Student: What is the target, and what are we starting from?

Tutor: It is a YqcC family protein from Salinimonas, possibly just one domain of it.

Student: So the target sequence is: MLYCAANYHQTIFCVPDKAFIQNQLTKIEQYLKQENLWSAKVPSDAAMSSATPFAADAMPFEQWLQFIYIPKMRDYLAQNDWVPDNMQVAPMAHEVFASNHLTLTHLLMTLDNLSRAKND

And the starting nanobody, numbered sequentially rather than by an antibody scheme, is: QVQLVESGGGLVQAGGSLRLACIASGRSLRYDARAWFRQAPGKEREFVAAIAPGGGTTYYGESVKGRFTISRDNAKNTVYLQMNRLKPEDTAVYFCAADYLFGDDPDNPRQYAFWGQGTQVTVSS

Co-folded model of the target and the binder:
Amino acid sequence: MLYCAANYHQTIFCVPDKAFIQNQLTKIEQYLKQENLWSAKVPSDAAMSSATPFAADAMPFEQWLQFIYIPKMRDYLAQNDWVPDNMQVAPMAHEVFASNHLTLTHLLMTLDNLSRAKND
Amino acid sequence: QVQLVESGGGLVQAGGSLRLACIASGRSLRYDARAWFRQAPGKEREFVAAIAPGGGTTYYGESVKGRFTISRDNAKNTVYLQMNRLKPEDTAVYFCAADYLFGDDPDNPRQYAFWGQGTQVTVSS
């Protein structure tokens, strides 16, 4: 969801806010469910404790999204008004899925781009 | 709702030791990275140490490497910082941090979702 407002010049403008980011996470979750990428089985304690980026040594990328990325982003947003710095999740989605699931890759790319929007 | 509470701070002579603890409540953080940062008056927050989920990988700021040890006890939802051979320049408020969405930078405070209120460590010369 975008926050939209008029300024004193009656110009309508919309910017991303916390609610937009939360909605993006919901869209990612819904996509994973709709495309049969959502797992009913929780990964092992060892897999959940992986120190490897994206837990690539221990679970499929879509399970990392389901069990690690989405919950941690929601926790972060409960304490913060914005995303963590310098996320690079979409390149991994592209590596795993290539031209498949482009909707998912684009949703992740939107969040990655927001993580870099004010780095100047 | 996660809350982090630090303890174990205090006044200590140079060369001495202290052990900080950070207890989490609300839910288990056993799959989350845990970290310590510190801030001296008038200075920016400085990375001290971090520990990966599972406890197998640790990271240290250059100024504390070899003197400080981070560890975790997931059964108690607690992370520890053992501080040995303390120096006056270690004087600061020490904050624990938890839960990150992994970037490559465990030393970036913007990567951690939860923060404690801090505990004062003062090292007298």

Where is the site?

Tutor: It spans helices and loops, mostly between the target's Asp45 and Gln88. All structures and effects on binding here are computed estimates, not measurements. Mutations are always in the binder, and each design is compared with the incumbent, the best so far.

Student: What do Phe102 to Leu, Gly103 to Ile and Pro106 to Tyr, all in CDR3, do to binding?

Tutor: The starting design has no reliable placement, so their old contacts are unknown. Predicted binding improves greatly, and this becomes the incumbent. Leu102 forms a backbone hydrogen bond with the target's Phe54, Ile103 rests against Phe54 and Trp64, and Tyr106 grazes Ala51. Covering aromatic surface with a hydrophobic side chain plausibly helps, but the three mutations share the credit.

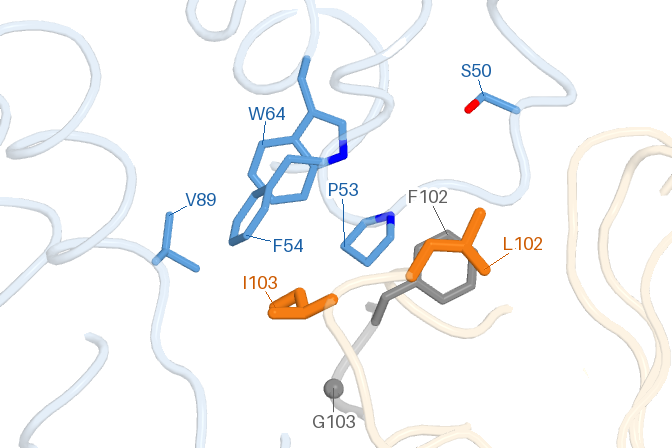
Phe102 to Leu and Gly103 to Ile near the target's Pro53, Phe54 and Trp64, with old side chains gray, new ones orange and target residues blue. These views use one predicted model apiece and draw its polar contacts as dashes; some don't hold up in repeat predictions, and the text doesn't count them.

Student: Do Pro53 to Thr and Arg110 to His hurt or help?

Tutor: The binder's Pro53, in CDR2, lies against the target's Ser49. Arg110, in CDR3, forms a salt bridge with Asp85 and hydrogen bonds with Tyr76 and Asn119. The pair is predicted to hurt badly, leaving no dependable placement. Histidine is shorter and mostly neutral, so it probably loses the salt bridge, though removing proline's rigidity may also matter.

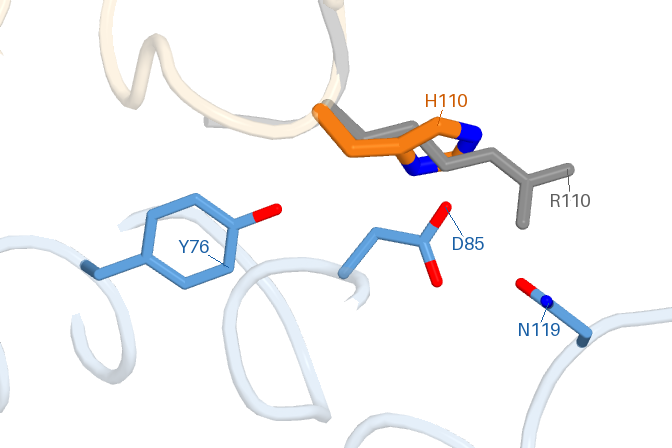
Arg110 to His, overlaid on the incumbent's pose, with the target's Tyr76, Asp85 and Asn119.

Student: Do Tyr31 to Lys and Gly54 to Leu undermine the incumbent?

Tutor: Tyr31, in CDR1, hydrogen bonds to the target's Asp45 and leans on it and Met48. Gly54, in CDR2, pairs backbones with Ser49. Yes, the prediction is far worse, and the binder's position becomes uncertain. Lysine could pair with Asp45 but lacks the flat ring, and leucine may crowd a close backbone approach.

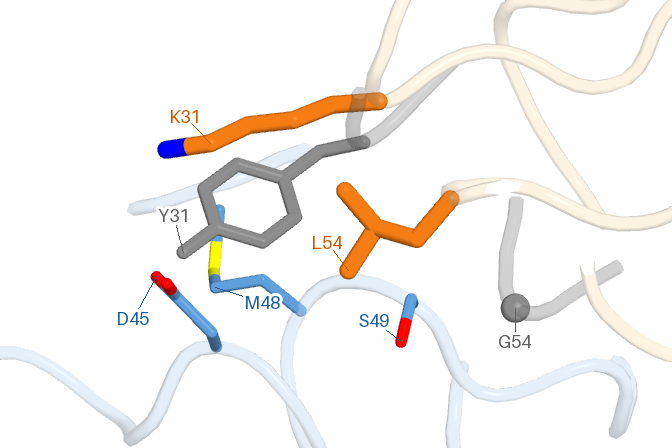
Tyr31 to Lys and Gly54 to Leu beside the target's Asp45, Met48 and Ser49.

Student: What is the effect of Tyr31 to Val, Asp99 to Glu and Tyr100 to His?

Tutor: Tyr31 holds the target's Asp45 and Met48. In CDR3, Asp99 forms a salt bridge with Lys72 but sits near the like-charged Asp75, while Tyr100 brushes Lys72. Modelled binding is severely impaired, with no clear docking. Valine cannot supply tyrosine's hydroxyl, and glutamate may prolong the repulsion, but their effects cannot be separated.

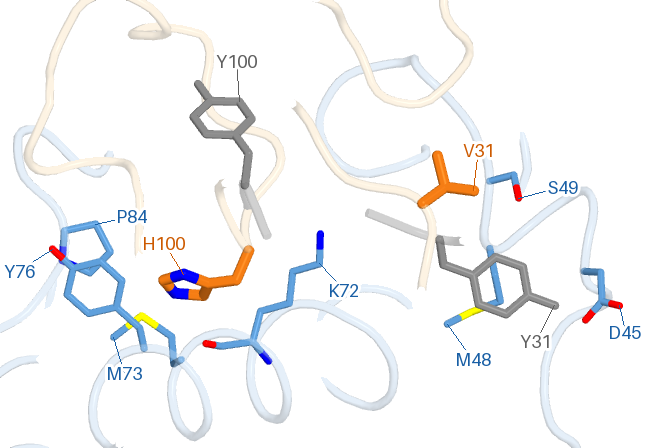
Tyr31 to Val and Tyr100 to His with the target's Asp45, Met48, Lys72 and Tyr76.

Student: Does Tyr31 to Val with Asn108 to Arg help or hurt?

Tutor: Tyr31 has those same contacts, and Asn108, in CDR3, skims the target's Asp85 and Asn86. This is expected to hurt greatly, and no trustworthy complex emerges. Arginine near Asp85 looks attractive, so suspicion falls on losing Tyr31, although that is not isolated.

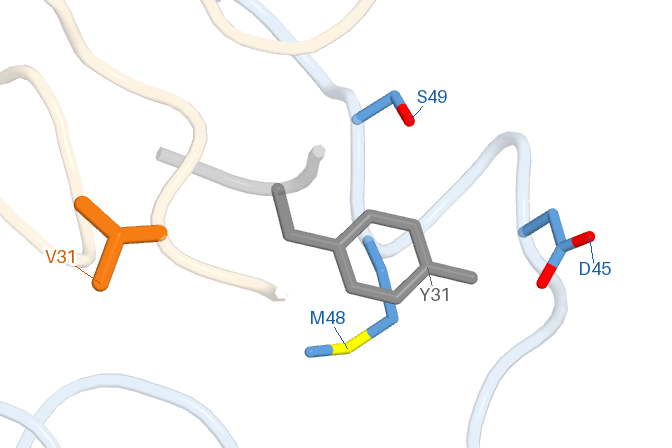
Tyr31 to Val, overlaid on the incumbent's pose, with the target's Asp45, Met48 and Ser49.

Student: Do Thr57 to Ser, Asn108 to Asp and Arg110 to Lys weaken what works?

Tutor: Thr57, in CDR2, lightly touches the target's Ala51. Asn108 is beside Asp85, which Arg110 binds. Yes, predicted binding falls sharply, and the placement is unresolved. Lysine keeps the charge but lacks arginine's broad hydrogen-bonding group, and Asp108 may repel Asp85.

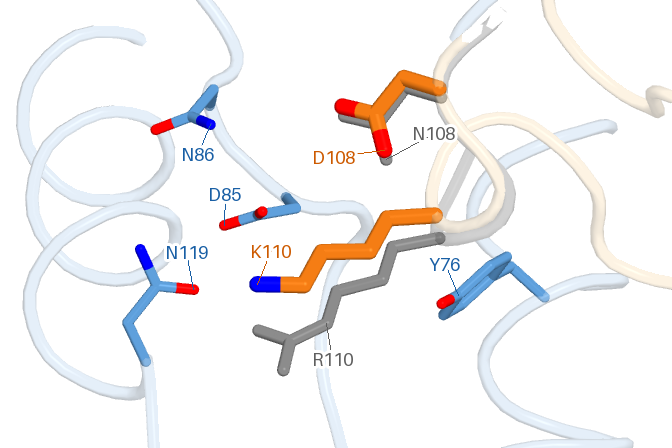
Arg110 to Lys and Asn108 to Asp, overlaid on the incumbent's pose, near the target's Asp85, Asn86 and Asn119.

Student: How do Asp99 to Ile and Tyr100 to Leu affect binding?

Tutor: Asp99 lies between attraction to the target's Lys72 and repulsion from Asp75, and Tyr100 hardly reaches Lys72. Binding is predicted to improve, making this the incumbent. Ile99 grazes Asp75, and Leu100's backbone hydrogen bonds to Lys72. The binder's Leu101 gains contact with Met87, and Leu102 with Phe54 and Trp64, while Ile103 leaves Trp64. Relieving the repulsion and repacking the loop may outweigh the lost salt bridge.

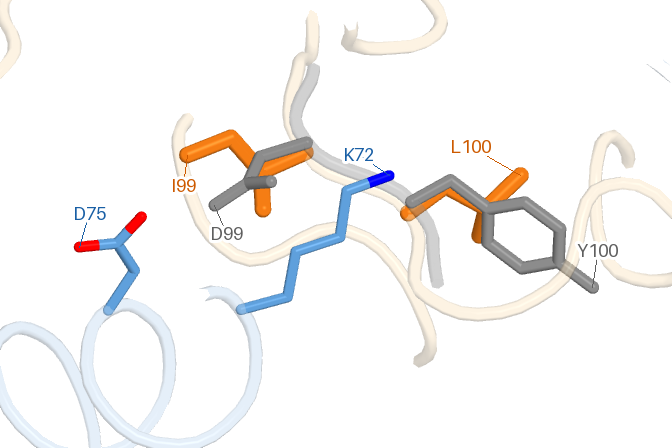
Asp99 to Ile and Tyr100 to Leu beside the target's Lys72 and Asp75.

Student: Is Arg30 to Tyr a help or a hindrance?

Tutor: Arg30, in CDR1, forms a salt bridge with the target's Asp45. The mutation is a large predicted hindrance, enough alone to leave the binder without a settled position. Uncharged tyrosine cannot make that bridge, which suggests it is an anchor.

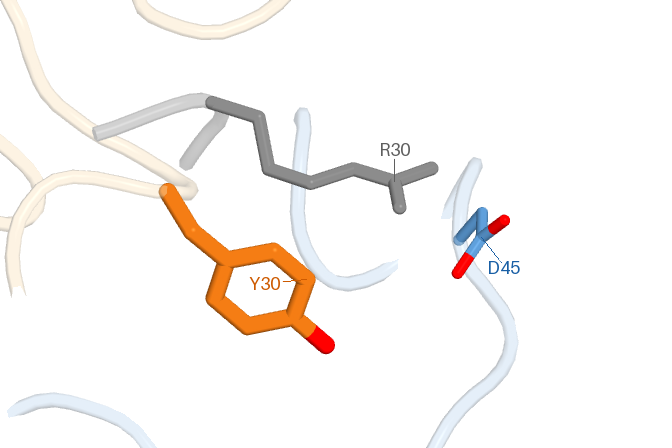
Arg30 to Tyr, overlaid on the incumbent's pose, with the target's Asp45.

Student: Does Tyr112 to Glu undercut the incumbent?

Tutor: Tyr112, in CDR3, only brushes the target's Tyr76. Yes, computed binding is far worse, with no reliable arrangement. So light a contact does not explain that. Perhaps the ring supports CDR3's shape, or the new charge is unwelcome near the target's Asp75.

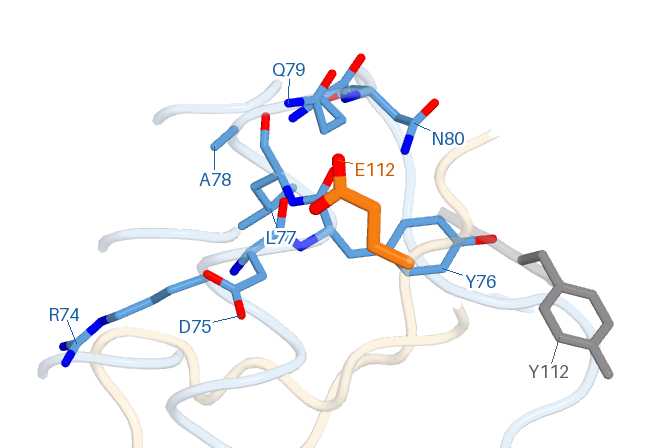
Tyr112 to Glu, overlaid on the incumbent's pose, near the target's Asp75, Tyr76 and Gln79.

Student: What does Asp104 to Gly do?

Tutor: Asp104, in CDR3, just grazes the target's Pro53. The mutation enhances predicted binding and joins the incumbent. Gly104 still grazes Pro53, but the binder shifts. Leu100 settles against the target's Lys72 and Tyr76, and Gln1 gains a backbone hydrogen bond to Gln79. Leu101 loses contact with Met87, and Leu102 its packing against Phe54 and Trp64. Glycine's flexibility, or shedding an unpaired charge, may let the loop seat better.

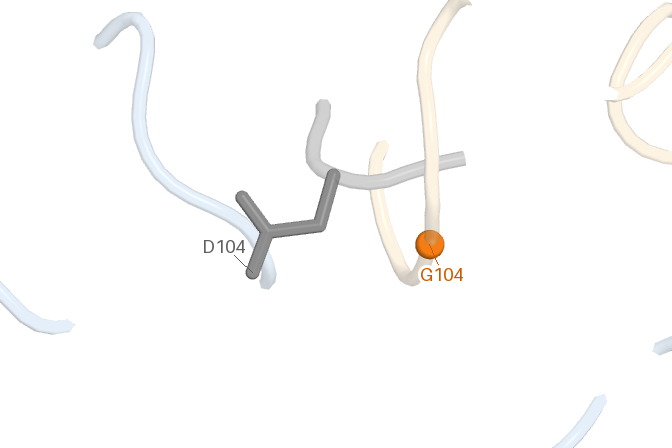
Asp104 to Gly, with the old binder overlaid on the new pose and no target residue close enough to draw.

Student: Do Tyr31 to Asn, Leu102 to Gln and Arg110 to Ala help or hurt?

Tutor: Tyr31 now contacts the target's Asp45, Met48 and Ser49, with a backbone hydrogen bond to Lys72. Leu102 covers Ala51, Thr52 and Pro53 and pairs backbones with Phe54. Arg110 bridges to Asp85 and touches Asn86. They hurt considerably in the prediction. Both backbone bonds and the Asn86 contact survive, but the rest disappear, suggesting that these side chains supply much of the grip.

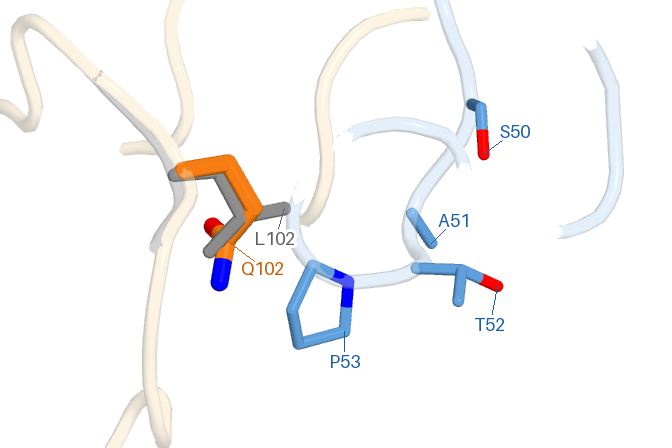
Leu102 to Gln beside the target's Ser50, Ala51, Thr52 and Pro53.

Student: Does Gly54 to Tyr erode the incumbent's strengths?

Tutor: The binder's Gly54 now makes only slight contact with the target's Ser49. Yes, the modelled loss is large. Tyr54 presses against Ser49, but Arg30 loses its salt bridge, and Tyr31 loses its hydrogen bond to Asp45 and its contact with Met48. Bulk here seems to displace CDR1, which would also fit the earlier leucine.

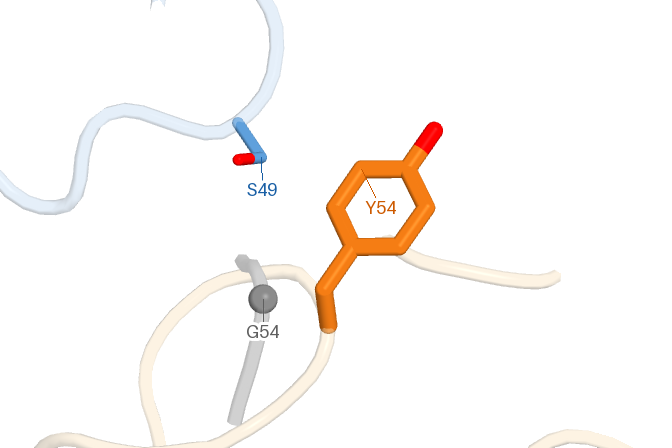
Gly54 to Tyr next to the target's Ser49.

Student: What happens with Arg30 to Lys, Gly56 to Asp and Ile103 to Gly?

Tutor: Arg30 pairs with the target's Asp45, Gly56 in CDR2 has no stable partner, and Ile103 nestles among Phe54, Trp64, Met87 and Gln88. Expected binding is much impaired. Lys30 merely brushes Asp45 and Ser49, and neither Asp56 nor Gly103 holds a contact. The binder shifts: Ile99, Leu101 and Leu102 gain contacts, while Gln1 and Leu100 lose those just acquired. The gains apparently cannot replace a salt bridge and a hydrophobic plug.

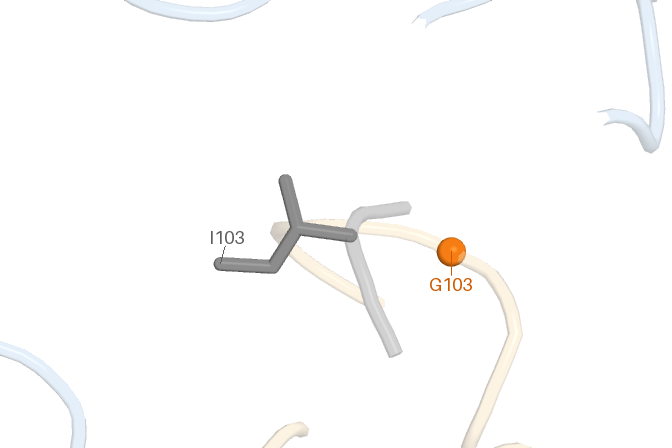
Ile103 to Gly, with the old binder overlaid on the new pose and no target residue close enough to draw.

Student: Are Tyr31 to Glu, Asp32 to Ala and Ile103 to Leu helpful or harmful?

Tutor: Tyr31 bonds to the target's Asp45, Asp32 in CDR1 forms a salt bridge with Lys72, and Ile103 sits against Phe54 and Trp64. Together they are predicted to be very harmful, leaving the docking uncertain. Glu31 would likely repel Asp45, and Ala32 cannot pair with Lys72, so this says little about leucine at 103.

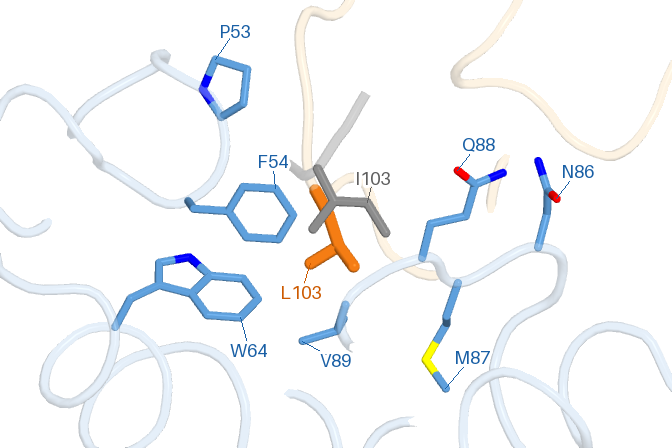
Ile103 to Leu among the target's Phe54, Trp64, Met87 and Gln88.

Student: Does Leu102 to Ser undermine the incumbent?

Tutor: Leu102 lies across the target's Ala51, Thr52 and Pro53, with its backbone bonded to Phe54. Yes, predicted binding drops steeply. Ser102 keeps the backbone bond but loses the packing. The binder's Ala113 gains contact with Tyr76, while Gln1 lets go of Gln79. As with glutamine, a polar side chain seems a poor match for this loop.

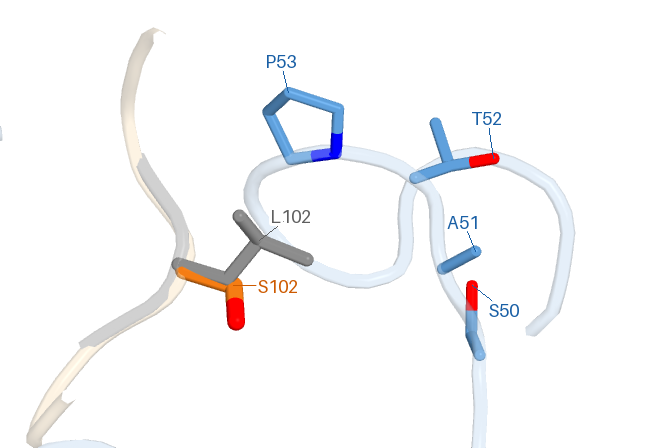
Leu102 to Ser beside the target's Ser50, Ala51, Thr52 and Pro53.

Student: Which design is best overall?

Tutor: The one combining Asp99 to Ile, Tyr100 to Leu, Phe102 to Leu, Gly103 to Ile, Asp104 to Gly and Pro106 to Tyr. It is predicted to bind far better than the start, with a confidently modelled interface.

Its sequence is: QVQLVESGGGLVQAGGSLRLACIASGRSLRYDARAWFRQAPGKEREFVAAIAPGGGTTYYGESVKGRFTISRDNAKNTVYLQMNRLKPEDTAVYFCAAILLLIGDYDNPRQYAFWGQGTQVTVSS

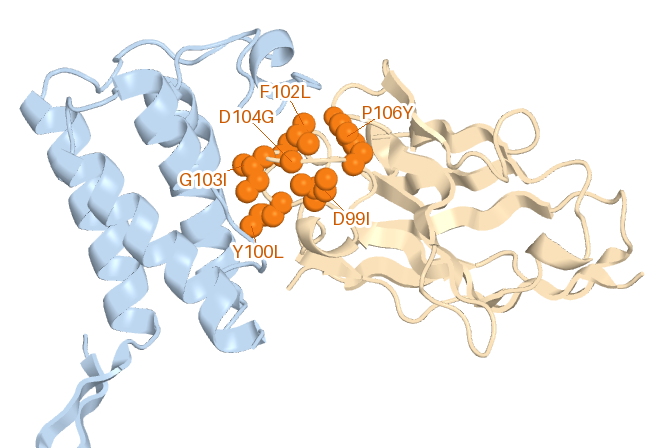
The whole final complex, with the target pale blue, the binder pale orange and side chains differing from the start as orange spheres.

Student: So what does this target want from a binder?

Tutor: The predictions favor a hydrophobic CDR3 core. Leu100 meets the target's Lys72, Tyr76 and Pro84; Leu101 meets Trp64, Tyr69 and Met73; Leu102 covers Ala51 to Pro53; and Ile103 sits among Phe54, Trp64 and Met87. Around it they favor matched polar partners: Arg30 and Tyr31 for the target's Asp45, Asp32 for Lys72, and Arg110 for Asp85, though of these only Arg30 is changed alone. They also favor glycine at binder positions 54 and 104, and keeping Tyr112. They disfavor bulk at 54, polar side chains at 102, losing arginine at 30, glutamate at 112 and, more tentatively, an acid at 99 near the target's Asp75.